Q: The target is barrier-to-autointegration factor: MTTSQKHRDFVAEPMGEKPVGSLVGIGEVLGKKLEERGFDNAYVVLGQFLVLKKDEDLFREWLKDTCGANAKQSRDCFGCLREWCDAFL

The starting binder is a nanobody, numbered sequentially along its chain: EVQLVESGGGVVQPGGSLRLSCAASGFTFSDQFESWVRQAPGKGPEWVSSIDTKSGSTYYADSVKGRFTISRDNSKNTLYLQMNSLRPEDTALYYCARWDVGENAGFSSSQGTLVTVSS

Co-folded model of the target and the binder:
Amino acid sequence: MTTSQKHRDFVAEPMGEKPVGSLVGIGEVLGKKLEERGFDNAYVVLGQFLVLKKDEDLFREWLKDTCGANAKQSRDCFGCLREWCDAFL
Amino acid sequence: EVQLVESGGGVVQPGGSLRLSCAASGFTFSDQFESWVRQAPGKGPEWVSSIDTKSGSTYYADSVKGRFTISRDNSKNTLYLQMNSLRPEDTALYYCARWDVGENAGFSSSQGTLVTVSS
Repeated sequence: MTTSQKHRDFVAEPMGEKPVGSLVGIGEVLGKKLEERGFDNAYVVLGQFLVLKKDEDLFREWLKDTCGANAKQSRDCFGCLREWCDAFL
Repeated sequence: EVQLVESGGGVVQPGGSLRLSCAASGFTFSDQFESWVRQAPGKGPEWVSSIDTKSGSTYYADSVKGRFTISRDNSKNTLYLQMNSLRPEDTALYYCARWDVGENAGFSSSQGTLVTVSS
């Protein structure tokens, strides 16, 4: 599996207050949709991942329903959050 | 390790109110992001509300906005969910979760307390 530079950048450091667009698979279009729902920062989306018990299907479905993520986008977002949690939580 | 214990669940009629509490024991930190989550019978978990304890910002699912209020009492290290105008579709197991993404990163969740809204 090839890991993008965005993925490596995201998982390399603590999340802090990074914008939602720093998540892998979340570009400007999806980021704005998330921000419209109040999800301004990556850590708030991490919160959703955690409260859904890191379940891949539940998280990816939530992301699709919330901002219209396609299969690749939701898989990439899930993957970077999982790896971040493995390293920092 | 932080242990979370919730209370306040029960049976209530539609239109009624309940206040859920989630108290932490083994407390170590105050820089936390705290959430209420519910799970209806036969369904997966559904996020309800969150509070960022550092900024005080609150967040709500569309389905509960205007009816539920999240808050906390720092002196008791206790998270609350005030639920008003309850509907049958609010019936679920409600649990709380805490996490921190800073220096003291970690995640904990409670076992849950049942809320039943029925006539």

A: All structures and outcomes here are computed predictions, not experimental results.

Q: How does p.Gly106Ser alter the way the binder recognises the target?

A: Predicted recognition is about the same. Glycine and serine both just graze Leu89, at the end of the target chain. Elsewhere, binder Asp52 loses its hydrogen bond to target Tyr43. The starting design remains the running best.

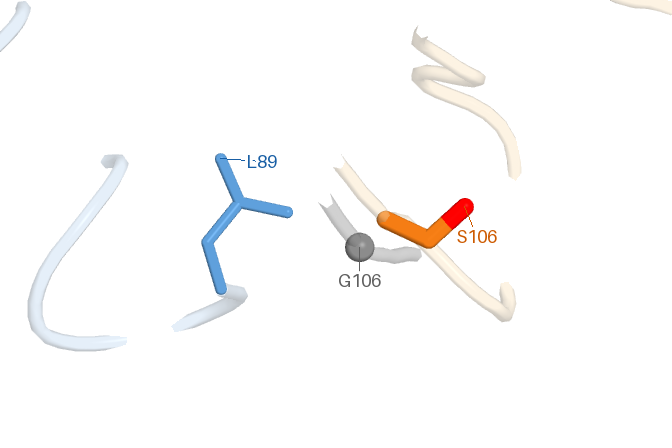
The p.Gly106Ser swap beside target Leu89, with the old side chain gray, the new one orange and target residues blue. These views use one predicted model apiece and draw its polar contacts as dashes; the text goes by what most predictions agree on, which may be fewer bonds.

Q: Does the p.Phe107Val variant lose affinity for the target?

A: Yes, predicted affinity falls, and Phe107 stays. Its ring rests on Leu50 in a target helix, whereas the valine variant cannot be placed reliably. Valine may be too short to cover that hydrophobic surface.

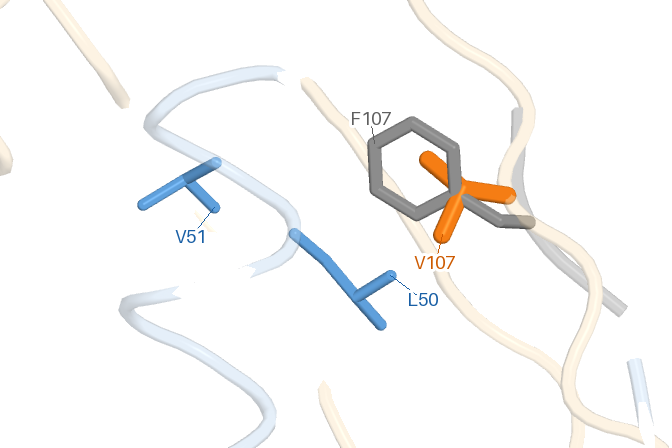
The p.Phe107Val variant laid onto the earlier pose, with target Leu50 and Val51.

Q: What does p.Trp99Gly do to affinity?

A: It sharply reduces predicted affinity and is dropped. Binder Trp99 lies against Gly47 and Leu50 on that same target helix, and with glycine no dependable binding arrangement emerges. Removing the side chain probably leaves a hole in the interface.

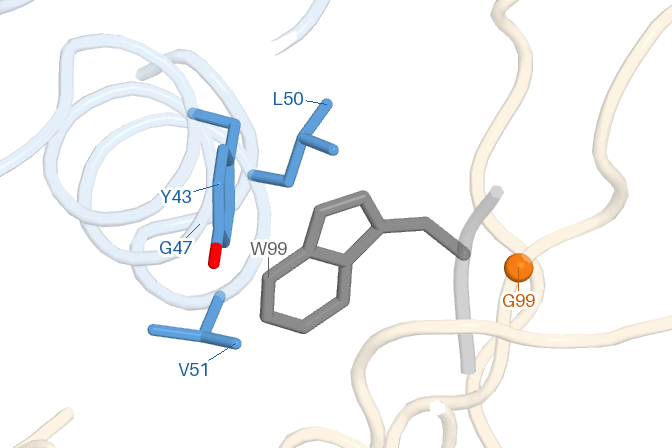
The p.Trp99Gly variant laid onto the earlier pose, with target Tyr43, Gly47, Leu50 and Val51.

Q: How does p.Trp99Phe alter recognition?

A: Modelled recognition is essentially unchanged, so the running best stands. Phenylalanine keeps the contacts with target Gly47 and Leu50 and adds Tyr43. A smaller hydrophobic ring apparently serves about as well as tryptophan.

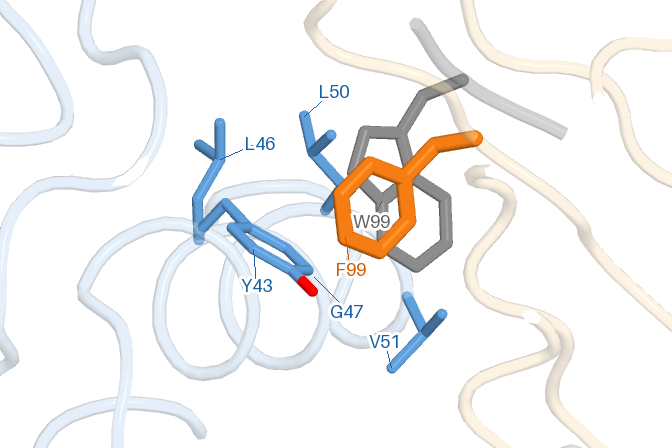
The p.Trp99Phe swap with target Tyr43, Leu46, Gly47, Leu50 and Val51.

Q: Does the p.Trp99Leu variant lose affinity?

A: No, it gains predicted affinity and becomes the running best. Leucine keeps target Leu50 and trades Gly47 for Leu46, so it may fit between the two leucines better than a flat ring does. Binder Phe33 now covers target Gly47, and binder Lys54 meets target Glu17, although binder Asp31 also brings a like charge near that glutamate.

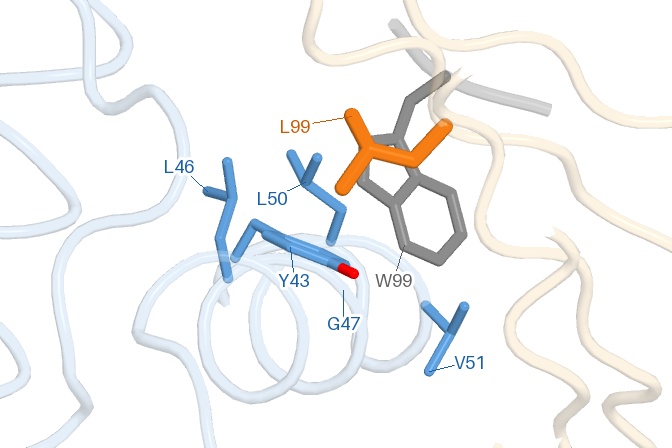
The p.Trp99Leu swap with target Tyr43, Leu46, Gly47, Leu50 and Val51.

Q: On that background, what does p.Ser57Thr do to affinity?

A: It raises predicted affinity and is carried forward. Neither residue touches the target consistently in this comparison, so direct contact does not explain the gain. The effect may be indirect: binder Gln32 settles against target Tyr43, and binder Asp31 no longer sits close to target Glu17.

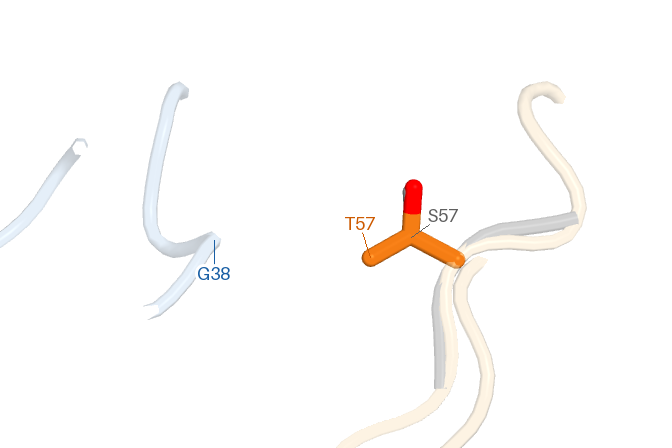
The p.Ser57Thr swap with target Gly38.

Q: How does p.Ser35Val alter recognition?

A: Predicted recognition becomes far worse, so Ser35 stays. Serine only brushes target Val51, while valine presses against it. Binder Val101 gains target Gly16, but binder Phe107 loses its own contact with Val51. The extra bulk may disturb how neighbouring side chains meet the helix.

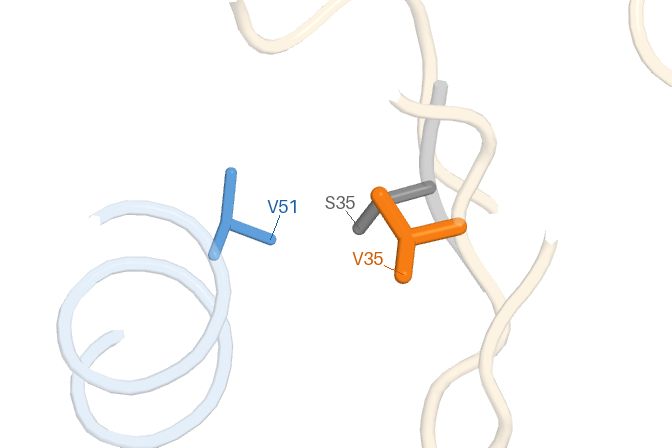
The p.Ser35Val swap with target Val51.

Q: Does the p.Gly106Ile variant lose affinity?

A: No, predicted affinity is roughly preserved, and the running best is unchanged. Even isoleucine hardly reaches target Leu89. Binder Ala105 picks up target Trp84, but binder Gln32 leaves target Tyr43 and binder Asp31 again approaches target Glu17. These shifts may cancel out.

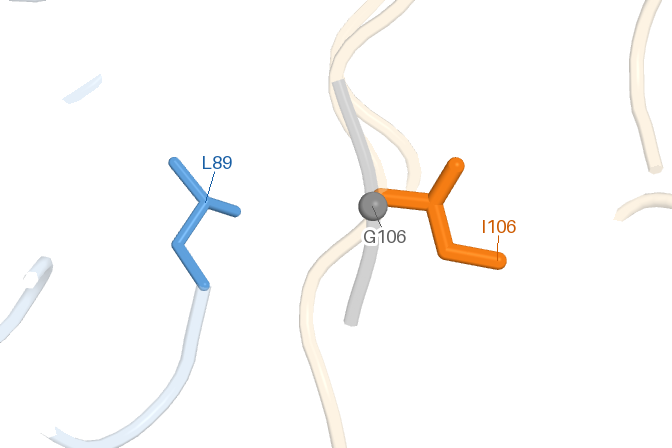
The p.Gly106Ile swap with target Leu89.

Q: What does p.Lys54Arg do to affinity?

A: It leaves predicted affinity about where it is, so lysine stays. Both positive side chains lie against Glu17 in a target loop and form a salt bridge with it. Arginine adds a hydrogen bond to target Tyr43, with no evident benefit.

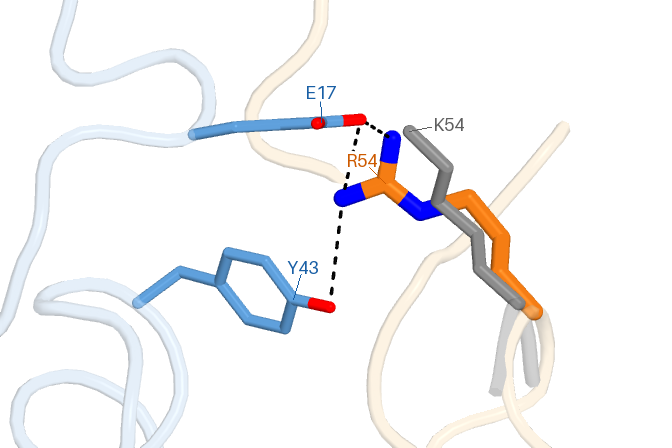
The p.Lys54Arg swap with target Glu17 and Tyr43.

Q: How does p.Tyr59Lys alter recognition?

A: Modelled recognition worsens, and the swap is set aside. Binder Tyr59 contacts target Gly38 and Phe39 in a loop and Val44 in a helix, and hydrogen bonds to the Gly38 backbone. Lysine keeps all of this except Val44, while binder Trp47 gains a hydrogen bond to target Gln48. A flexible, charged chain may be a poor match for this largely nonpolar patch.

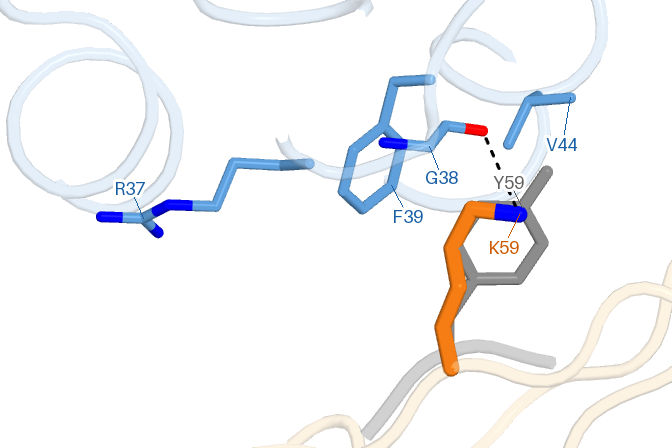
The p.Tyr59Lys swap with target Arg37, Gly38, Phe39 and Val44.

Q: Does the p.Tyr59Thr variant lose affinity?

A: No, predicted affinity rises greatly, making this the running best. Threonine sits against target Gly38 and Phe39, giving up Val44 and the backbone hydrogen bond. Binder Trp47 gains contact with target Phe39, and binder Trp47 and Ser50 both gain hydrogen bonds to target Gln48. A compact residue plausibly lets these neighbours settle closer. The Trp47 bond also appears with lysine, so it cannot be the whole explanation.

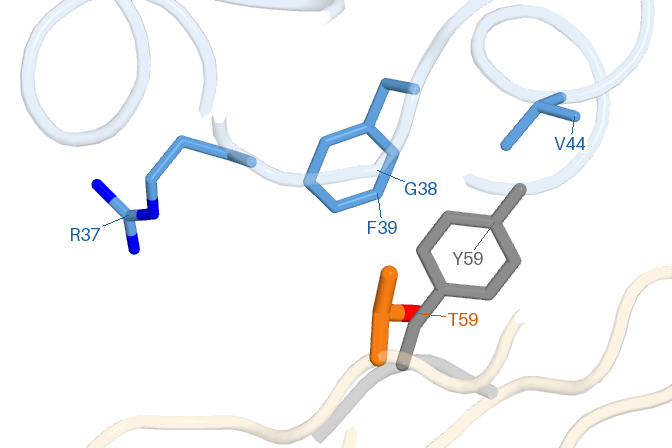
The p.Tyr59Thr swap with target Arg37, Gly38, Phe39 and Val44.

Q: What does p.Lys54Gly do to affinity?

A: It makes little difference to predicted affinity, and the running best keeps lysine. Glycine gives up the salt bridge to target Glu17 and makes no lasting contact. That bridge seems to contribute little, as is common for charge pairs exposed to water.

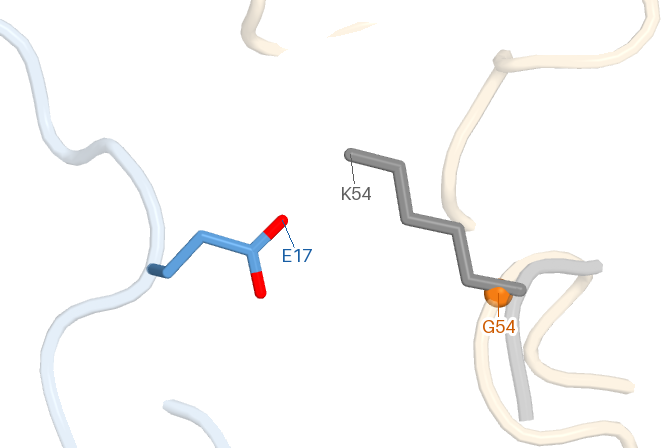
The p.Lys54Gly swap with target Glu17.

Q: How does p.Ser35Ile alter recognition?

A: Predicted recognition worsens severely, and serine is retained. Isoleucine pushes against target Gly47 and Val51, where serine only skims Val51. Contacts rearrange around it: binder Phe33 moves from target Gly47 to Tyr43, binder Pro45 moves from target Leu52 to Val51, and binder Gln32 loses target Tyr43. As with valine, the added contact probably reflects crowding.

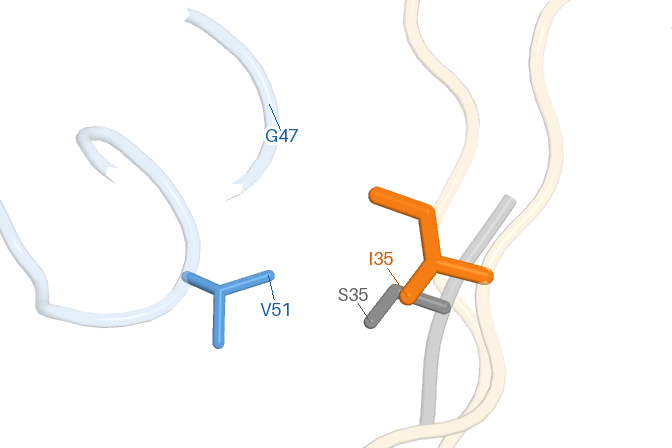
The p.Ser35Ile swap with target Gly47 and Val51.

Q: Does the p.Leu99Trp variant lose affinity?

A: Yes, it loses a great deal of predicted affinity, so Leu99 stays. Tryptophan touches target Tyr43, Val44, Gly47 and Leu50, but misses leucine's contact with Leu46. Binder Ser50 loses its bond to target Gln48, and binder Asp52 no longer lies against target Tyr43 or near Asp40. The gap is larger than in the earlier round comparing these residues, perhaps because the big ring disrupts contacts formed since then.

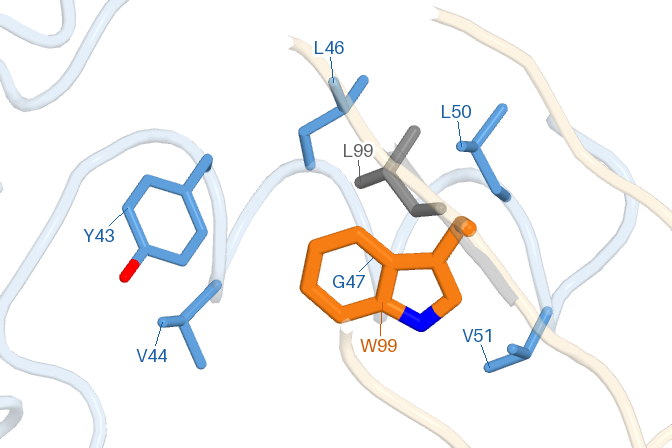
The p.Leu99Trp swap with target Tyr43, Val44, Leu46, Gly47, Leu50 and Val51.

Q: What does p.Asp52Pro do to affinity?

A: It reduces predicted affinity and is not kept. Binder Asp52 sits near the like charge of target Asp40, but also rests on target Tyr43 and hydrogen bonds to it. Proline removes the charge and contacts target Tyr43 and Val44, yet cannot make that bond. Either the missing bond or proline's backbone constraint could outweigh the relief.

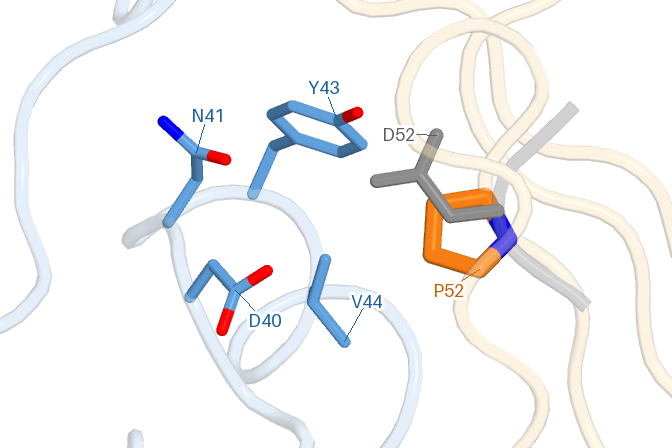
The p.Asp52Pro swap with target Asp40, Asn41, Tyr43 and Val44.

Q: How does p.Leu99Ile alter recognition?

A: Modelled recognition is much worse, and leucine remains. Isoleucine keeps target Leu50 but touches Gly47 in place of Leu46, and the bond from binder Ser50 to target Gln48 disappears. The two side chains are isomers, which points to shape: branching next to the backbone may keep isoleucine from reaching the same spot.

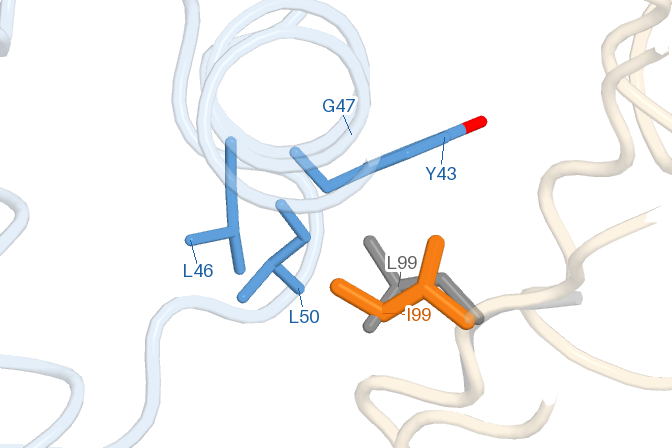
The p.Leu99Ile swap with target Tyr43, Leu46, Gly47 and Leu50.

Q: Does the p.Ser35Arg variant lose affinity?

A: Yes, predicted affinity drops steeply, and the swap is discarded. Serine lightly touches target Val51, while the arginine variant has no trustworthy placement from which to read contacts. A long, charged side chain probably cannot fit beside that hydrophobic residue.

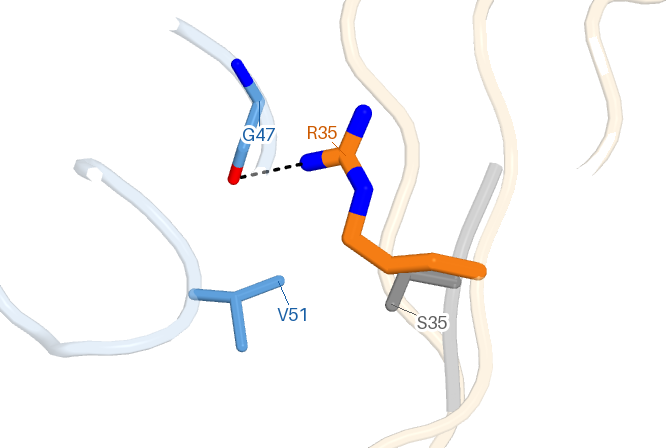
The p.Ser35Arg variant laid onto the earlier pose, with target Gly47 and Val51.

Q: Which design is best overall?

A: The one carrying p.Ser57Thr + p.Tyr59Thr + p.Trp99Leu. It ranks far above the start, and its interface is predicted with confidence. In that complex, binder Thr57 does rest on target Gly38, alongside binder Thr59.

Its sequence is: EVQLVESGGGVVQPGGSLRLSCAASGFTFSDQFESWVRQAPGKGPEWVSSIDTKSGTTTYADSVKGRFTISRDNSKNTLYLQMNSLRPEDTALYYCARLDVGENAGFSSSQGTLVTVSS

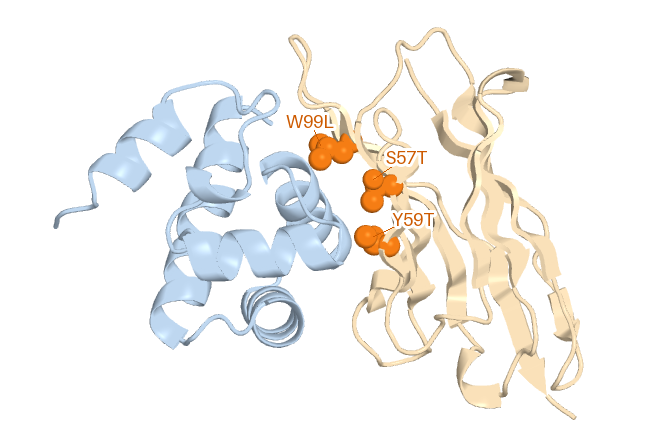
The whole final complex, with the target pale blue, the binder pale orange and the side chains that differ from the start as orange spheres.

Q: What does this target want from a binder?

A: The predictions favor well-fitted hydrophobic cover for the target helix running from Tyr43 to Leu52. Binder Leu99 meets target Leu46 and Leu50, and binder Phe107 covers target Leu50 and Val51. Binder Phe33, Val37, Pro45 and Trp47 extend that surface, although no round swaps them.

Around it, they favor threonine at binder positions 57 and 59, beside the target loop at Gly38, and a small serine at binder position 35. The favored design also has hydrogen bonds from binder Trp47 and Ser50 to target Gln48, and from binder Asp52 to target Tyr43. Binder positions 54 and 106 tolerate the swaps tried.

On the binder, the predictions disfavor larger residues at 35, proline at 52, lysine at 59, valine at 107, and glycine, isoleucine or an aromatic ring in place of Leu99. They appear to reward a side chain that fits and lets its neighbours settle over one that simply touches more of the target.